The target was a lipoyl-binding domain-containing protein from an unclassified Desulfotomaculum.

Target sequence: MPEKIVTAPLPGLVKKILVSVGQNITDKLPVLIIEAMKMENMIYGRAKGIVKEIYVKEGQKVRAGDKLITIIAAD

Starting nanobody, numbered sequentially along the chain: QVQLQESGGGLVQAGGSLRLSCTTSGFTFSTNAYSWFRQAPGEEREFVGAIIIMVGYIDYADSVKGRFTISRDNAKNTFYLQMNSLKTEDTAVYYCARVIPLIALQSADVWGQGTQVTVSS

Predicted complex (target, then binder):
Amino acid sequence: MPEKIVTAPLPGLVKKILVSVGQNITDKLPVLIIEAMKMENMIYGRAKGIVKEIYVKEGQKVRAGDKLITIIAAD
Amino acid sequence: QVQLQESGGGLVQAGGSLRLSCTTSGFTFSTNAYSWFRQAPGEEREFVGAIIIMVGYIDYADSVKGRFTISRDNAKNTFYLQMNSLKTEDTAVYYCARVIPLIALQSADVWGQGTQVTVSS
Repeated sequence: MPEKIVTAPLPGLVKKILVSVGQNITDKLPVLIIEAMKMENMIYGRAKGIVKEIYVKEGQKVRAGDKLITIIAAD
Repeated sequence: QVQLQESGGGLVQAGGSLRLSCTTSGFTFSTNAYSWFRQAPGEEREFVGAIIIMVGYIDYADSVKGRFTISRDNAKNTFYLQMNSLKTEDTAVYYCARVIPLIALQSADVWGQGTQVTVSS
């Protein structure tokens, strides 16, 4: 089963985590919000599957490339 | 073709309340995010707030937090801006918009025509 790692595309503050471990997600569901320069960036998993693990907390600062969430992707 | 139509603007006394509506068509309402902006004469268009319909996430500009509330009615493909405790500085043309998919909540690609809100002292 392929795992997909969702990484931060930009540095910022994790403002909201929109999903939970074990949740079934689609490619149209935003998974968290990163606030950067007063803009709230919607982050998507870009996969259908199940959230395996969440590596960040709301209020945490992240850098580009930081691991956010892993997903067990459905084919 | 996506269309956004604001309604509910008008003249209101400072301290008063007004509810704006934005009726959408042409897209699946539930899979989009939508926003409110405003523009006072001589000012740049200002983000007021946004809602991600599917998950119910709502955010507001600092200038309106605690006074304005966004809500939605999925059956009517409509979202709302409830404006309470209005101040004269809230006077502006208010626009609803669709947030550009996969971009920040402050982005917009489809705009309504705007509705005037005038707050008198």

All structures, and every gain, loss or lack of change described here, were estimated by computation rather than measured.

## Trial 1: position 104

Mutating A to S at position 104, in the nanobody's CDR3, was predicted to be tolerated, ranking about level with the starting design. Both side chains lay against target M39, so the hydroxyl apparently added little. The starting design remained the reference, the best design so far, on which each mutation was made and judged.

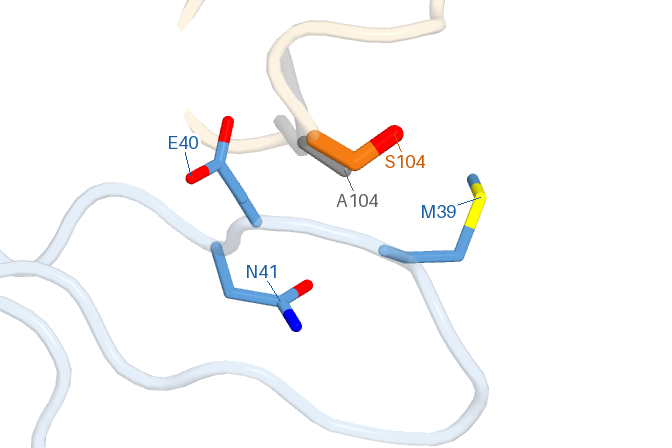
A (gray) to S (orange) at position 104, with target M39, E40 and N41 in blue. These views use one predicted model apiece and draw its polar contacts as dashes; the discussion ignores those that don't recur across predictions.

## Trial 2: position 31

With T to E at position 31, in CDR1, the variant outperformed the reference in silico. Threonine had made no lasting contact, whereas the longer glutamate reached target K28 and formed a salt bridge. This pairing of opposite charges probably explained the gain, and E31 was carried forward.

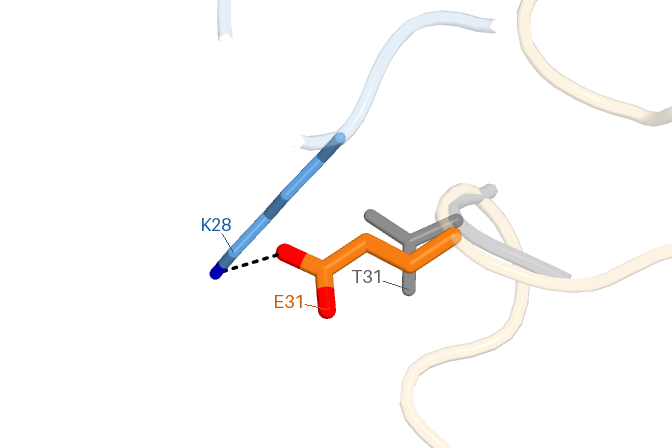
T to E at position 31, beside target K28.

## Trial 3: position 52

The mutation I to F at position 52, in CDR2, was predicted to be severely damaging. Isoleucine had rested against target P30 and M42, but the variant could not be placed reliably. The rigid aromatic ring may have been too bulky for this hydrophobic patch.

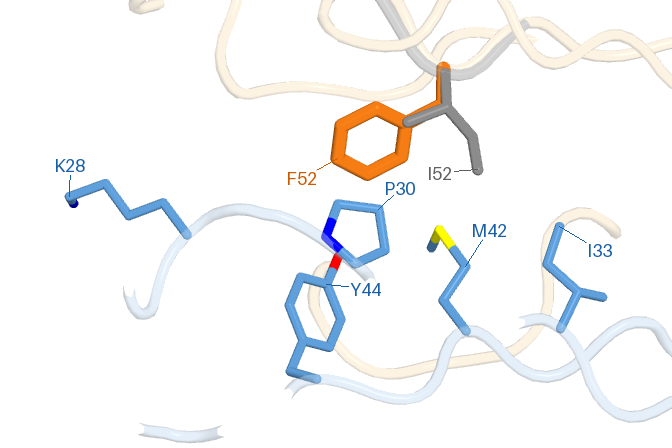
I to F at position 52, near target P30, M42 and Y44.

## Trial 4: position 31

Changing E to H at position 31 gave a design that underperformed in silico. Histidine, largely uncharged at neutral pH, did not engage the target consistently, and the loss of the salt bridge to target K28 was the likely cost. Binder A104 also lost a contact with target N41.

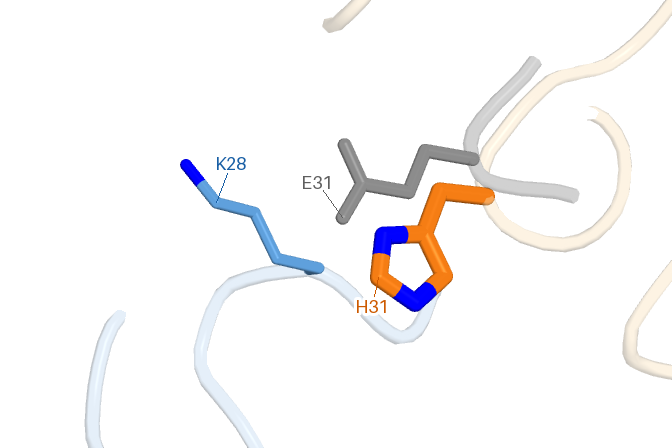
E to H at position 31, with target K28.

## Trial 5: position 106

In CDR3, Q to M at position 106 underperformed by a wide margin in silico. Glutamine had touched target M39 and hydrogen-bonded to the backbone of target E40. Methionine is similar in length but cannot donate that bond, which may explain why no dependable complex was modelled.

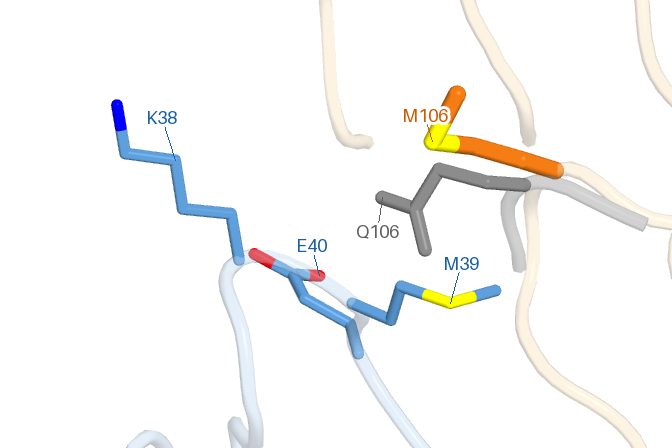
Q to M at position 106, alongside target K38, M39 and E40.

## Trial 6: position 57

Heavy damage was predicted for Y to K at position 57, in CDR2. Tyrosine had packed against target K16, L18 and I33 and hydrogen-bonded to target E40. The variant's placement was uncertain, plausibly because lysine removed the ring and brought positive charge near target K15 and K16.

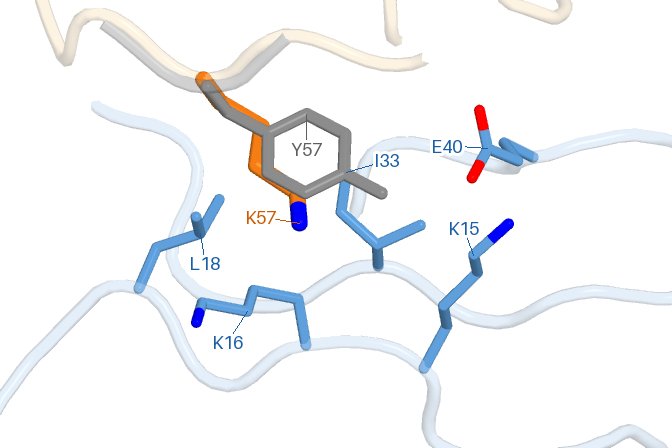
Y to K at position 57, overlaid on the reference pose near target K15, K16, L18, I33 and E40.

## Trial 7: position 104

The variant carrying A to G at position 104 greatly underperformed in silico. Alanine had fitted against target M39 and N41, while glycine yielded no trustworthy arrangement. Removing the methyl group probably cost packing and made the loop more flexible.

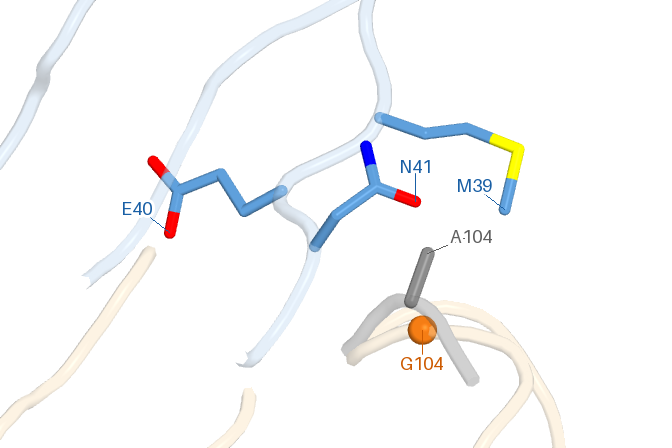
A to G at position 104, next to target M39, E40 and N41.

## Trial 8: position 106

Mutating Q to W at position 106 was predicted to be highly damaging, and left the binding mode unresolved. The bulky indole presumably could not reproduce glutamine's fit against target M39 and the E40 backbone. Together with the methionine result, this suggested a need for a slender hydrogen-bond donor.

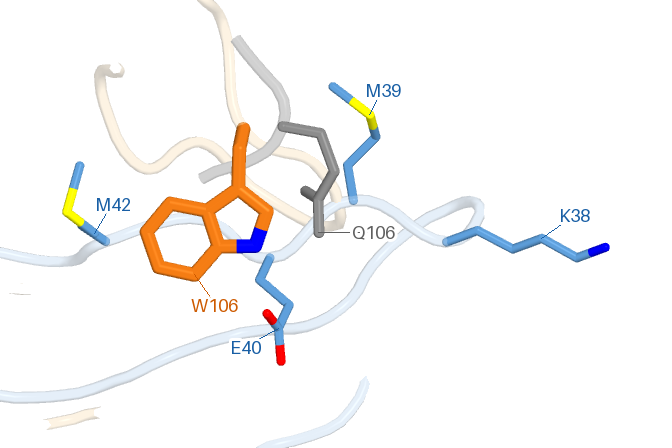
Q to W at position 106, superimposed on the reference pose beside target K38, M39, E40 and M42.

## Trial 9: position 102

The CDR3 mutation L to P at position 102 underperformed drastically in silico. Leucine had leaned on target Y44, and no convincing complex emerged with proline. Because proline restricts the backbone and lacks an amide hydrogen, it may have distorted the loop.

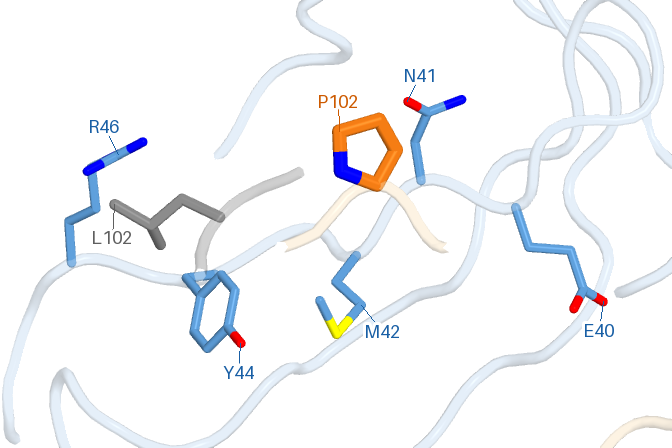
L to P at position 102, laid onto the reference pose near target M42, Y44 and R46.

## Trial 10: position 105

Also in CDR3, L to R at position 105 was predicted to be very damaging. Leucine had contacted target E40 and M42, with a main-chain hydrogen bond to the E40 backbone. The variant had no well-defined position, perhaps because a long, charged side chain was hard to bury beside methionine.

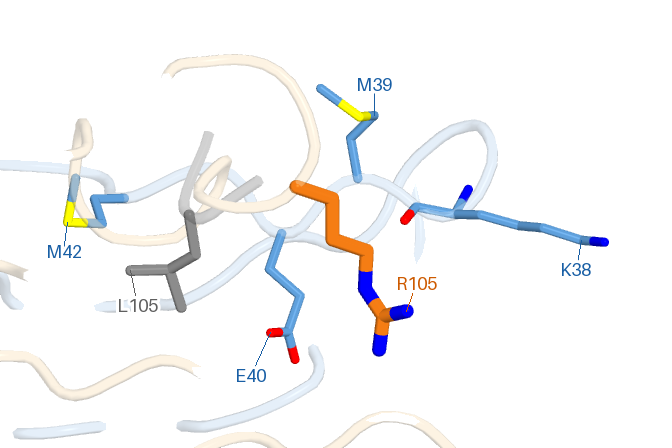
L to R at position 105, overlaid on the reference pose by target E40 and M42.

## Trial 11: position 105

With L to G at position 105, the design underperformed sharply in silico and could not be positioned with confidence. Glycine could in principle keep the backbone bond to target E40, so the likelier causes were lost packing against target E40 and M42 and a looser loop.

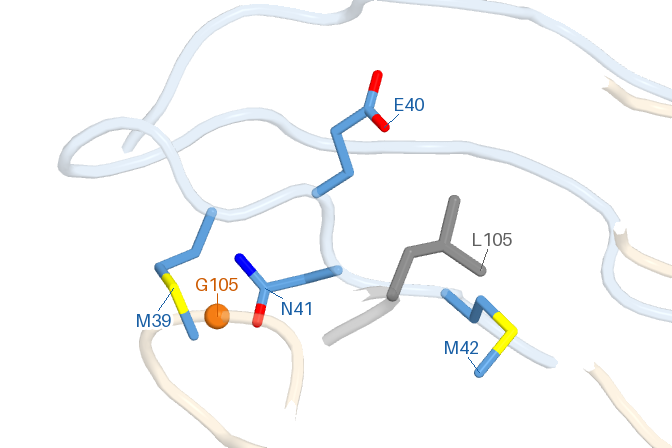
L to G at position 105, placed on the reference pose with target M39, E40, N41 and M42.

## Trial 12: position 55

The mutation V to I at position 55, in CDR2, was predicted to be damaging. In the reference, valine touched target L18 and L29, but isoleucine retained only L18. Its shape seemingly suited the space between these leucines less well, despite similar chemistry.

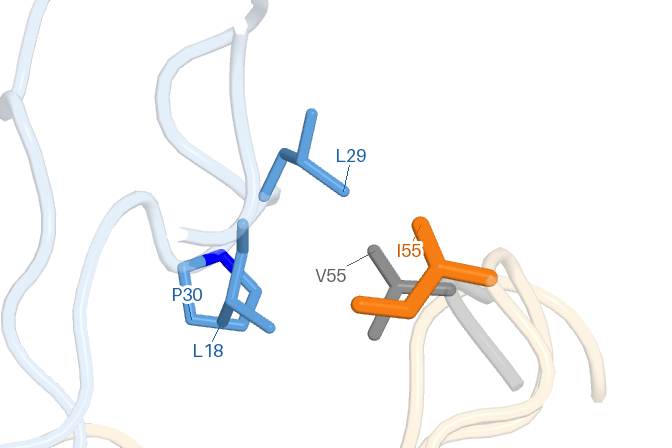
V to I at position 55, among target L18, L29 and P30.

## Trial 13: position 55

The mutation V to W at position 55 was predicted to be advantageous. Tryptophan kept valine's contacts with target L18 and L29, reached V19 and hydrogen-bonded to the P30 backbone. Its broad ring and NH donor appeared to suit a hydrophobic surface with an available carbonyl. Elsewhere, the backbone of binder L102 gained a hydrogen bond to target Y44, while binder E31 lost its salt bridge. W55 joined E31 in the reference.

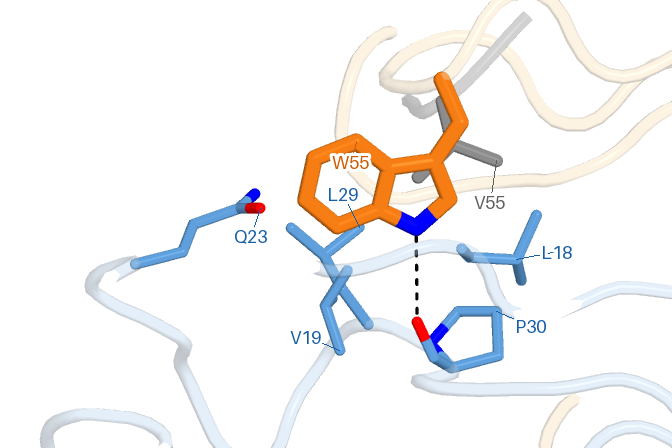
V to W at position 55, among target L18, V19, L29 and P30.

## Trial 14: position 104

Repeated on the new reference, A to G at position 104 again underperformed heavily in silico. Where alanine had packed against target M39 and N41, glycine only grazed E40 and N41. Binder D59 lost its salt bridge to target K15, and binder L102 and Q106 lost their hydrogen bonds to the target, suggesting that alanine helped seat the wider interface.

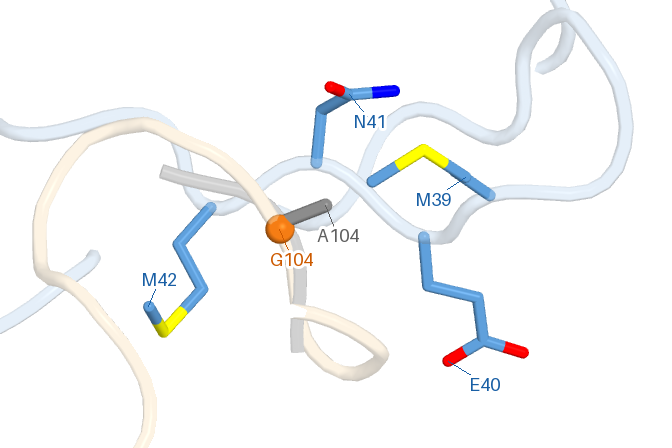
A to G at position 104, with target M39, E40, N41 and M42.

## Trial 15: position 105

Changing L to Y at position 105 was predicted to be damaging. Tyrosine preserved leucine's interactions with target E40 and M42 and added target I33. Binder Q106 gained a hydrogen bond to target E40, while binder D59 stopped packing against that residue. These contacts did not readily explain the decline.

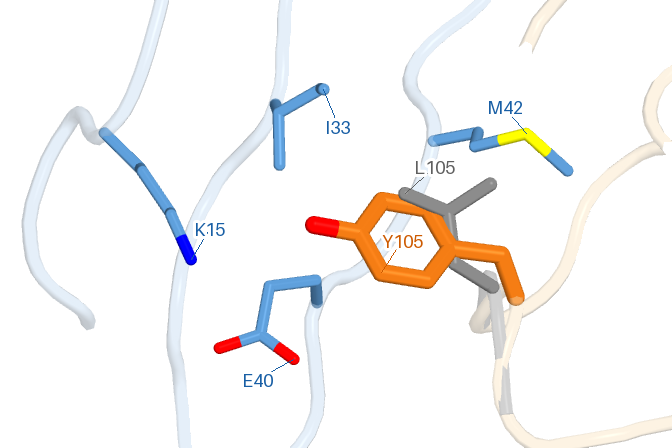
L to Y at position 105, near target K15, I33, E40 and M42.

## Trial 16: position 57

The design bearing Y to H at position 57 strongly underperformed in silico. Histidine still touched target K16 and L18 and hydrogen-bonded to target E40, but no longer reached target I33. The salt bridge from binder D59 to target K15 also disappeared. The hydrogen bond alone thus seemed insufficient without the larger ring.

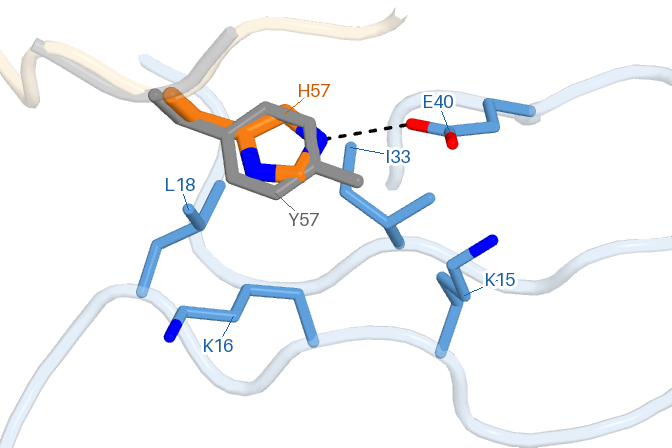
Y to H at position 57, with target K15, K16, L18, I33 and E40.

## Trial 17: position 102

With L to R at position 102, the variant outperformed the reference in silico. Arginine maintained the packing and backbone hydrogen bond with target Y44 and added a hydrogen bond to the backbone of target D27. Its long stem probably stood in for leucine while its polar tip reached further. R102 was retained.

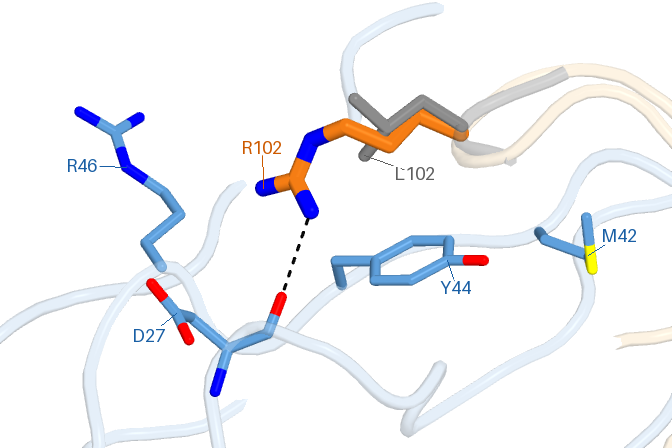
L to R at position 102, beside target D27, M42, Y44 and R46.

## What the predictions favored

The best design combined E31, W55 and R102, and far outperformed the starting nanobody in silico.

Final sequence: QVQLQESGGGLVQAGGSLRLSCTTSGFTFSENAYSWFRQAPGEEREFVGAIIIMWGYIDYADSVKGRFTISRDNAKNTFYLQMNSLKTEDTAVYYCARVIPRIALQSADVWGQGTQVTVSS

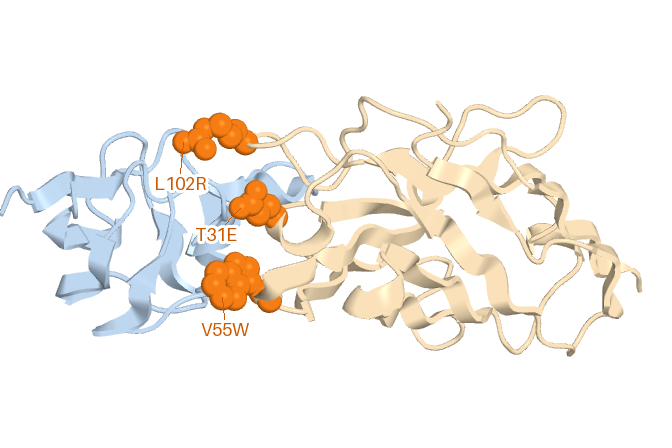
The final complex, with the target pale blue, the binder pale orange and the side chains that differ from the start as orange spheres.

CDR2 and CDR3 carried most of the modelled interface. In CDR2, the predictions favored closely fitted hydrophobic side chains: I52 against target P30 and M42, and large aromatic hydrogen-bond donors at W55 and Y57, both touching target L18. Binder M54 and D59 also made contact but were not varied. In CDR1, glutamate was preferred at position 31 beside target K28, although its salt bridge was absent from the final model.

In CDR3, the predictions favored arginine at position 102, spanning target Y44 and D27, and alanine or serine at 104, against target M39. Leucine at 105 and glutamine at 106 held the target strand around E40 through packing and hydrogen bonds to its backbone.

The predictions most strongly disfavored glycine at 104 or 105, proline at 102, phenylalanine at 52, lysine or histidine at 57, arginine at 105, and methionine or tryptophan at 106. Larger side chains were favored where they kept the existing packing and made a new polar interaction of their own.